User: The target is a DUF3775 domain-containing protein from Legionellaceae.

Target sequence: MLNIDTETICDLLDKARQFQAKEEVSFPEETAEMDSLYVLADHQDDPVYQEVVEYIDDLRPDQQATLVALMYLGRGDYSQDEWEDAFNFAQDELTKCTGEYLLSRPSVADDIERGLNILGISYRE

Starting minibinder: MTAREFFQQRVRLYESFIAQILANLAELAAQGETGSKKYKFYERELTAFRKELTMAKRRLAAA

Predicted complex (target, then binder):
Amino acid sequence: MLNIDTETICDLLDKARQFQAKEEVSFPEETAEMDSLYVLADHQDDPVYQEVVEYIDDLRPDQQATLVALMYLGRGDYSQDEWEDAFNFAQDELTKCTGEYLLSRPSVADDIERGLNILGISYRE
Amino acid sequence: MTAREFFQQRVRLYESFIAQILANLAELAAQGETGSKKYKFYERELTAFRKELTMAKRRLAAA
């Protein structure tokens, strides 16, 4: 049983994907590193990014640890039977900028979704 | 905020995370824990953040 409502997690994932899709448009193709066009220059003024970062940072520390631990589980850093270990580690290692930490990782939404699936939690279809 | 300012902040953020990871790795090494699961986790984190820092620096230089 998670200390964050599953629907809330899903909403956060949808918003993270929305922001990260905009970032992909701004830097089209993985091969456009040095000659990329910075078409959308003001990512920090994106209301979706700010909304998600602020929401995550306003969560209780144990709730923030849940999101981080789900990401670790979905990445494969911990196995299914190691959930408590992942949570305790995430809680001990929390930073003051968890929202930025999570959104700085381009696969965060996929990782958290995968973590929910590993725990057997059905959240949308 | 401009793209340059955004990537400047991201570079600082990644540098801070890397510094913390290096300190954690040094502490674990001093405890003889270089074979531990925690040490290997931080090594993976270090590799991931160094990759992201490199990308952020490239984007900053282009901004």
């Amino acid at each position: 049983m998670l200390n964050i409502d599953t629907e809330t997690i899903c909403d956060l994932l949808d918003k993270a994907r929305q922001f990260q899709a905009k970032e992909e448009v701004s830097f089209p193709e993985e091969t456009a590193e040095m000659d990329s066009l910075y078409v959308l220059a003001d990512h920090q003024d994106d209301p979706v990014y700010q909304e998600v970062v602020e929401y995550i940072d306003d969560l209780r520390p144990d709730q923030q640890a849940t999101l981080v631990a789900l990401m670790y589980l979905g990445r494969g850093d911990y196995s299914q039977d190691e959930w408590e270990d992942a949570f305790n580690f995430a809680q001990d290692e929390l930073t003051k900028c968890t929202g930025e930490y999570l959104l700085s990782r381009p696969s965060v939404a996929d990782d958290i979704e995968r973590g929910l699936n590993i725990l057997g939690i059905s959240y949308r279809e | 905020m401009t793209a340059r300012e955004f990537f400047q902040q991201r570079v600082r953020l990644y540098e801070s995370f890397i510094a913390q990871i290096l300190a954690n790795l040094a502490e674990l090494a001093a405890q003889g824990e270089t074979g531990s699961k925690k040490y290997k986790f931080y090594e993976r984190e270090l590799t991931a953040f160094r990759k992201e820092l490199t990308m952020a620096k490239r984007r900053l230089a282009a901004a």

Model: The structures are modeled, so every effect on binding is a prediction, not a measurement.

User: What do the binder edits Phe41→Leu and Ala63→Gln do?

Model: Phe41, in helix 2, rests against the target's Tyr72, Asp77 and Phe89; terminal Ala63 has no lasting contact. Predicted binding is reduced, and the mutant cannot be placed reliably. Leucine may fill that aromatic patch poorly. The starting design remains the incumbent.

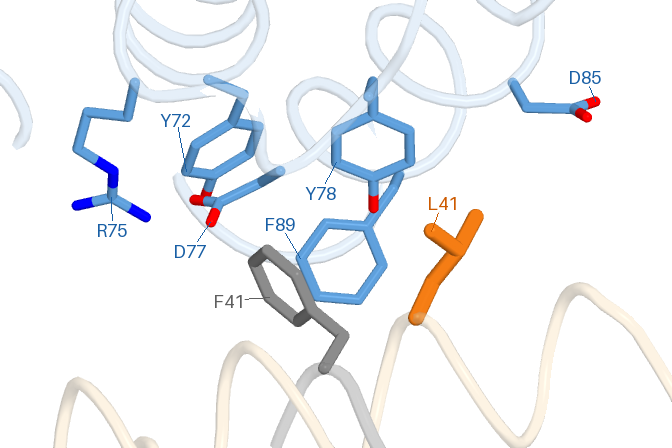
Phe41→Leu near target Tyr72, Asp77 and Phe89, with the old side chain gray, the new orange and target residues blue. Only one of the repeated predictions is pictured each time, with dashes for its possible hydrogen bonds; only those that persist from model to model count as bonds in the text.

User: What about Gln9→Met and Ile21→Ser?

Model: Neither helix 1 residue engages the target consistently. The pair is predicted to stabilize the complex and is carried forward. Met9 meets target Tyr49 while Ser21 stays uninvolved, suggesting a gain from hydrophobic packing, though neither edit is tested alone.

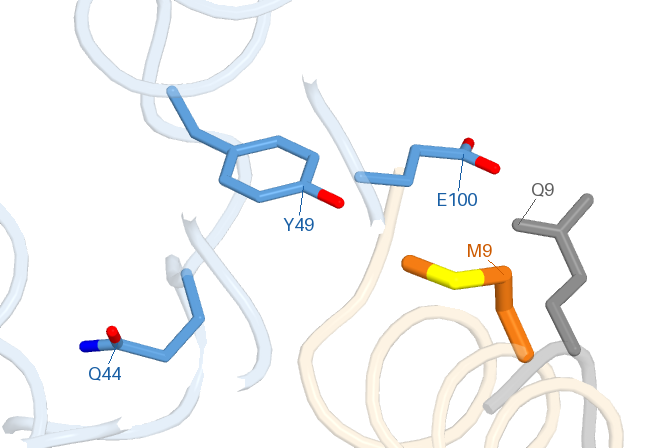
Gln9→Met near target Gln44, Tyr49 and Glu100.

User: And Asn24→Lys with Ala63→Val?

Model: Asn24, in helix 1, grazes target Glu93, and Ala63 brushes target Tyr38. Predicted binding is improved, making this the incumbent. Binder Lys24 and Lys38 both gain salt bridges to Glu93, while Val63 has no steady partner. Charge pairing is the likely benefit.

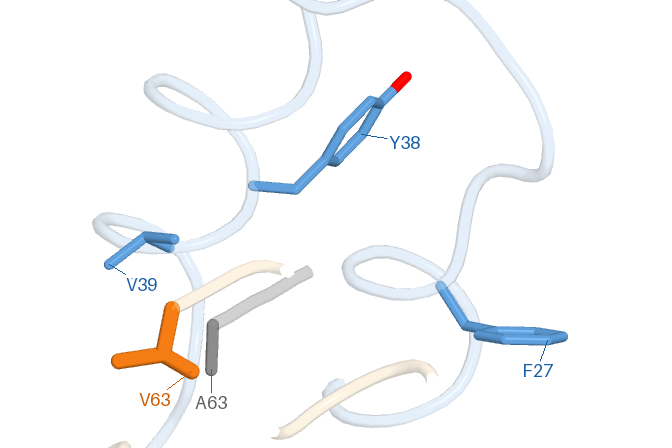
Ala63→Val near target Phe27, Tyr38 and Val39.

User: How do Phe7→Tyr and Tyr42→Met fare?

Model: Phe7, in helix 1, skims target Glu23; Tyr42, in helix 2, lies against target Phe89 and hydrogen-bonds to Glu93. These edits are predicted to destabilize the complex. Tyr7 hydrogen-bonds to Glu23 and touches target Phe27, and Met42 still meets Phe89. However, binder Met9 loses Tyr49 and Lys38 loses its salt bridge, which may outweigh the gains.

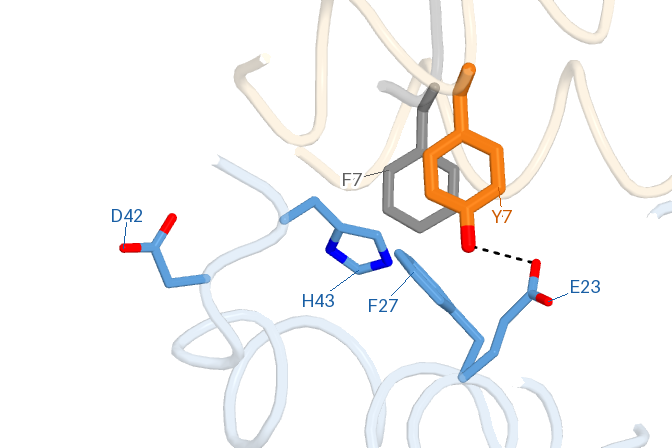
Phe7→Tyr near target Glu23 and Phe27.

User: What about Leu13→Ser and Lys37→Ile?

Model: Leu13, in helix 1, leans on target Glu100. Lys37, in helix 2, engages the target's Asp77 backbone, Tyr78 and, through a salt bridge, Glu82. Predicted binding is reduced. Ser13 adds a hydrogen bond to Glu100, but Ile37 disengages. Either lost hydrophobic bulk or the lost lysine contacts could be responsible.

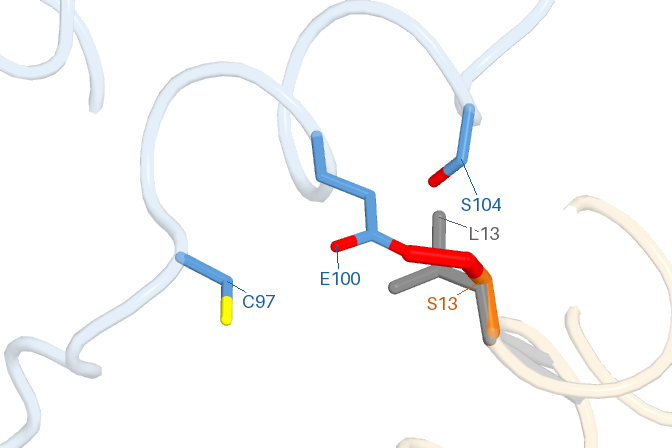
Leu13→Ser near target Cys97, Glu100 and Ser104.

User: And Met1→Leu with Phe49→Tyr?

Model: The backbone of Met1 hydrogen-bonds to target Asp45; Phe49, in helix 2, sits against target Tyr101 and Arg105. Predicted binding is greatly reduced. Those contacts survive, and Tyr49 adds hydrogen bonds to target Ser104 and Arg105, so contacts do not explain the drop. Burying a hydroxyl may be costly.

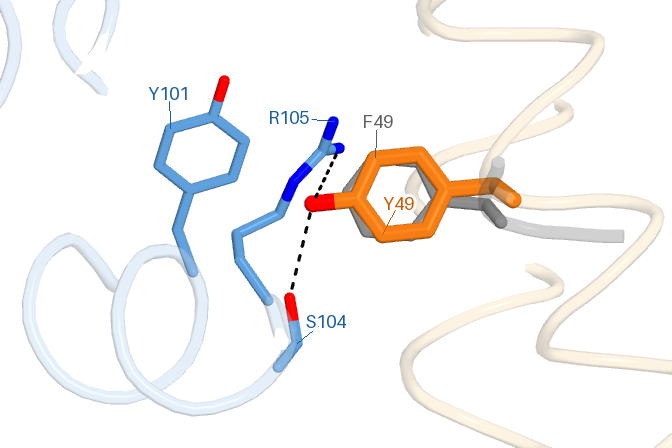
Phe49→Tyr near target Tyr101, Ser104 and Arg105.

User: What do Met9→Ile and Arg10→Lys do?

Model: Met9 covers target Tyr49, while neighboring Arg10 pairs with target Glu23 and hydrogen-bonds to the Leu103 backbone. The edits are predicted to destabilize the complex. Lys10 keeps only the salt bridge, and binder Ile9 and Phe6 both miss Tyr49. Branched isoleucine probably lacks methionine's reach, and lysine lacks arginine's spread of hydrogen-bond donors.

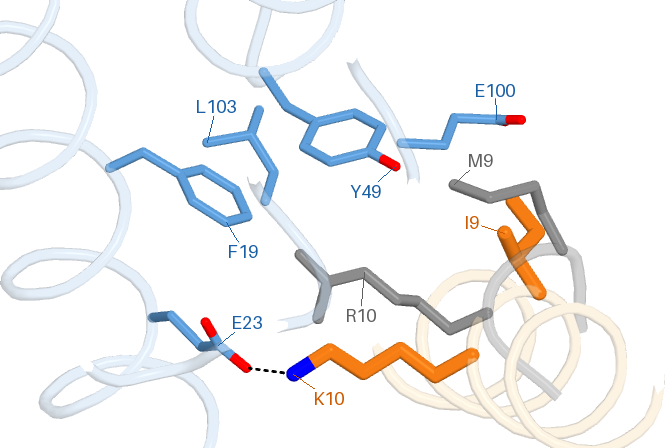
Arg10→Lys and Met9→Ile near target Glu23, Tyr49 and Leu103.

User: How about Phe7→Lys and Tyr42→Phe?

Model: Phe7 only grazes target Glu23; Tyr42 contacts target Phe89 and Glu93. Predicted binding is greatly improved, and this mutant becomes the incumbent. Lys7 brushes target Ser26 and Asp45, and Phe42 keeps Phe89 without the hydrogen bond. Binder Phe6 gains target Asp46, while Arg10 gains target Phe19 and Tyr49. Helix 1 may seat better, though the edits' contributions cannot be separated.

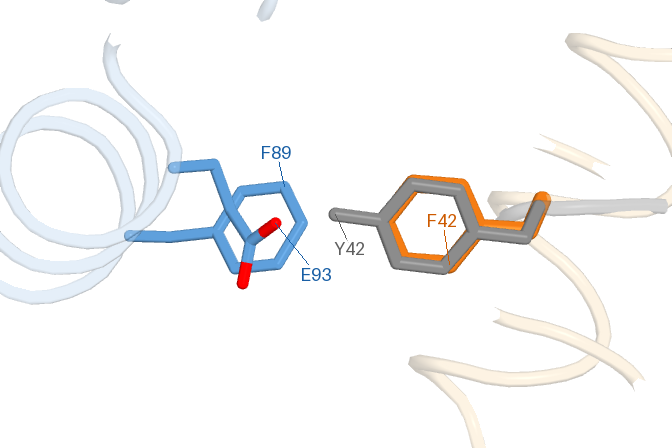
Tyr42→Phe near target Phe89 and Glu93.

User: And Leu13→Val with Arg44→Tyr?

Model: Leu13 touches target Glu100; Arg44, in helix 2, forms a salt bridge with target Asp77. This mutant's predicted binding is reduced. Val13 retains its contact, while Tyr44 lies against target Arg75 instead. Losing the charge pair plausibly contributes.

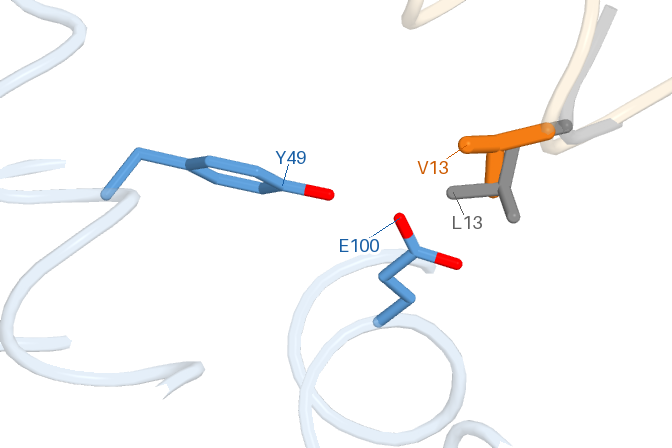
Leu13→Val near target Tyr49 and Glu100.

User: What about Arg10→Gln and Arg44→Lys?

Model: Arg10 engages target Phe19, Glu23, Tyr49 and Leu103, and Arg44 pairs with target Asp77. Together the edits are predicted to destabilize the complex severely. Lys44 preserves its salt bridge, but Gln10 makes only a hydrogen bond to Tyr49. The shorter, neutral glutamine is the likelier cause.

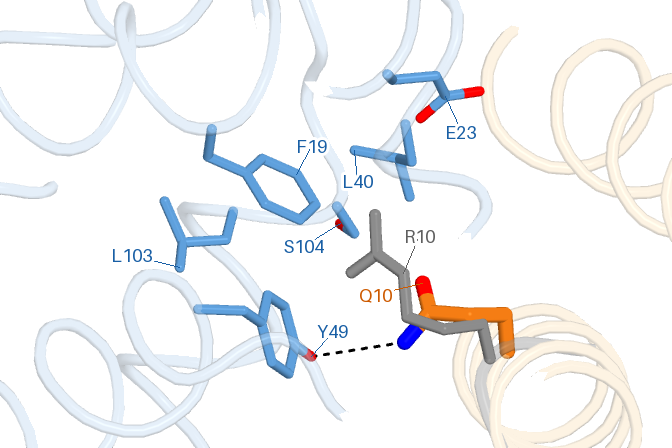
Arg10→Gln near target Phe19, Glu23, Tyr49 and Leu103.

User: How do Ala3→Ser and Phe17→Val fare?

Model: In helix 1, Ala3 just reaches target His43, while Phe17 spans target Glu100, Tyr101 and Ser104. Predicted binding is sharply reduced, and no dependable arrangement emerges. Valine is probably too small to replace the ring.

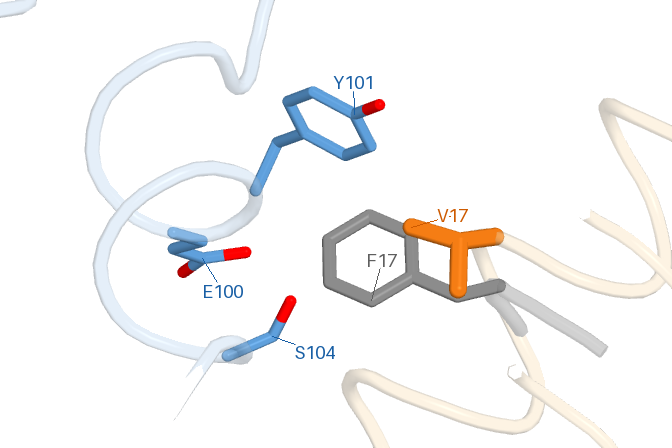
Phe17→Val near target Glu100, Tyr101 and Ser104.

User: And Lys37→Leu with Phe42→Arg?

Model: Lys37 contacts target Asp77, Tyr78 and Glu82; Phe42 meets target Phe89. The pair is predicted to destabilize the complex greatly, leaving the binder's placement uncertain. Position 42 may prefer an aromatic partner for Phe89, which would also fit the methionine mutant.

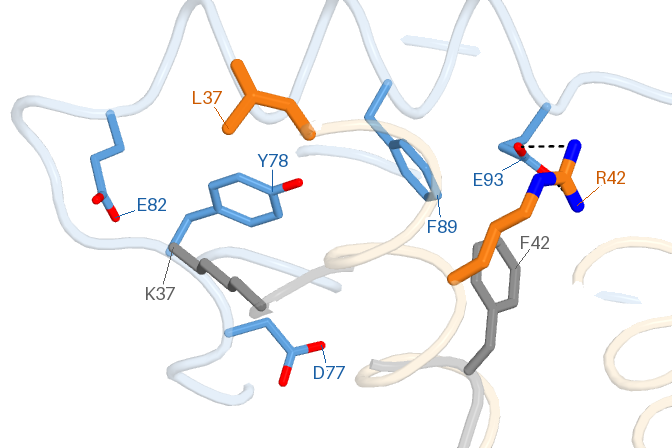
Phe42→Arg and Lys37→Leu near target Asp77, Glu82 and Phe89.

User: What do Leu13→Phe and Phe41→Gln do?

Model: Leu13 rests on target Glu100, and Phe41 on target Tyr72, Asp77 and Phe89. Predicted binding is greatly reduced, and the binder shifts. Phe13 adds target Tyr101 and Ser104; Gln41 hydrogen-bonds to target Asp77 and Tyr78 but loses Tyr72. Binder Phe6, Met9 and Arg10 each lose some packing. Crowding at 13 or the missing ring at 41 could explain this.

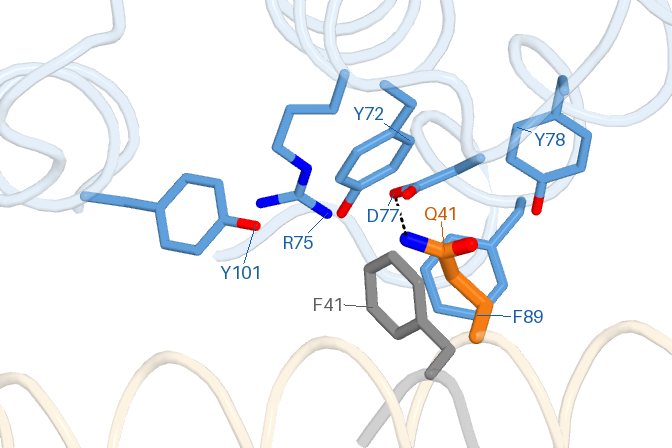
Phe41→Gln near target Tyr72, Asp77, Tyr78 and Phe89.

User: How about Lys37→Glu and Arg58→Tyr?

Model: Lys37 engages target Asp77, Tyr78 and Glu82; Arg58, in helix 2, skims target Phe27. Predicted binding is essentially unchanged, so the incumbent stays. Glu37 disengages, while Tyr58 settles against Phe27. Either the lysine matters little or the new packing offsets its loss.

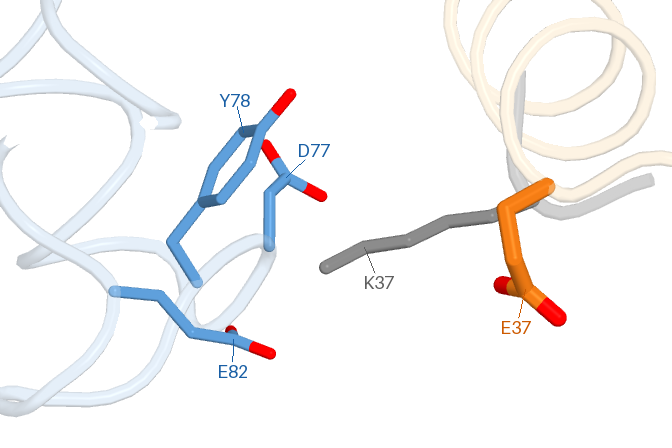
Lys37→Glu near target Asp77, Tyr78 and Glu82.

User: And Tyr14→Glu with Phe17→Ile?

Model: Tyr14, in helix 1, presses against target Ser104 and hydrogen-bonds to its backbone; Phe17 covers target Glu100, Tyr101 and Ser104. The edits are predicted to destabilize the complex strongly. Ile17 keeps those partners and Glu14 pairs with target Arg105, but the binder moves, and its Arg10 loses target Tyr49 and Leu103. The two rings may hold helix 1 in position.

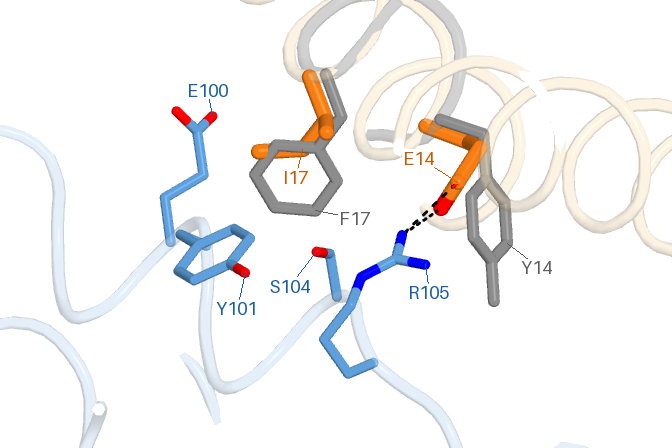
Phe17→Ile and Tyr14→Glu near target Tyr101, Ser104 and Arg105, with the old binder overlaid on the new pose.

User: What about Phe6→Leu and Arg44→Thr?

Model: Phe6, in helix 1, nestles among target Phe19, Asp45, Asp46 and Tyr49; Arg44 pairs with target Asp77. Predicted binding is reduced. Leu6 retains only Tyr49, and Thr44 has no lasting partner. Both losses may contribute.

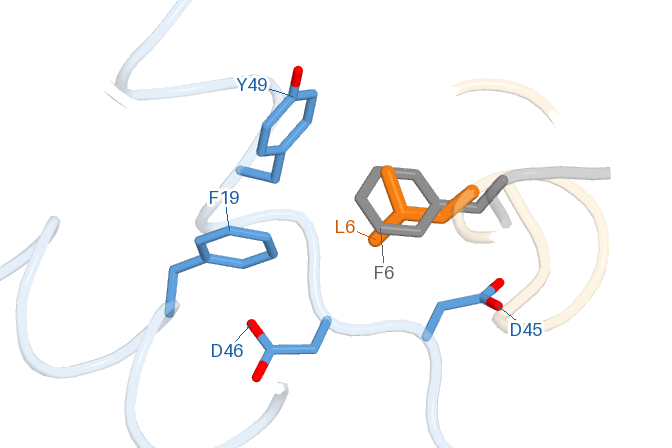
Phe6→Leu near target Phe19, Asp45, Asp46 and Tyr49.

User: Which design comes out best?

Model: The incumbent carrying Phe7→Lys, Gln9→Met, Ile21→Ser, Asn24→Lys, Tyr42→Phe and Ala63→Val. Its interface is confidently modeled, and predicted binding is greatly improved over the start.

Final sequence: MTAREFKQMRVRLYESFIAQSLAKLAELAAQGETGSKKYKFFERELTAFRKELTMAKRRLAAV

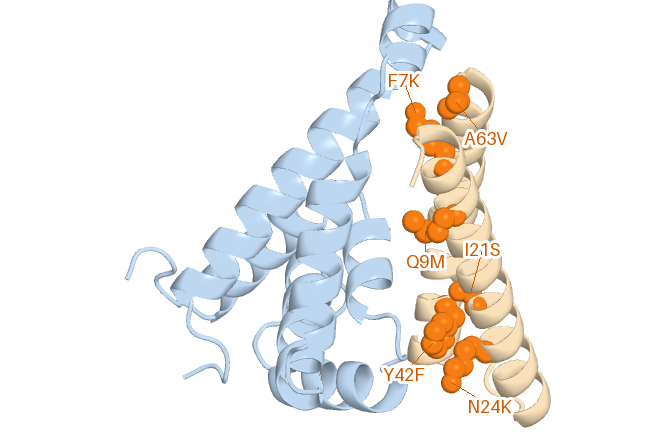
The final complex, with the target pale blue, the binder pale orange and changed side chains as orange spheres.

User: What does this target want from a binder?

Model: The edits come in pairs, so single-position preferences are inferences. On helix 1, the predictions favor Phe6 and Met9 against target Tyr49, Arg10 linking target Glu23 and Leu103, and Lys24 facing target Glu93. They also favor leucine at 13 and rings at 14 and 17, along target Glu100 to Ser104.

On helix 2, they favor phenylalanines at 41 and 42 around target Phe89, another at 49 against target Tyr101, and a positive charge at 44 for target Asp77. Binder Glu45 pairs with target Arg75 and Arg105 but is untested, while Lys37 may be replaceable.

The predictions discourage shortening Arg10, adding a hydroxyl at 49, or trading the well-packed rings for aliphatic or polar side chains, even when new hydrogen bonds or salt bridges appear.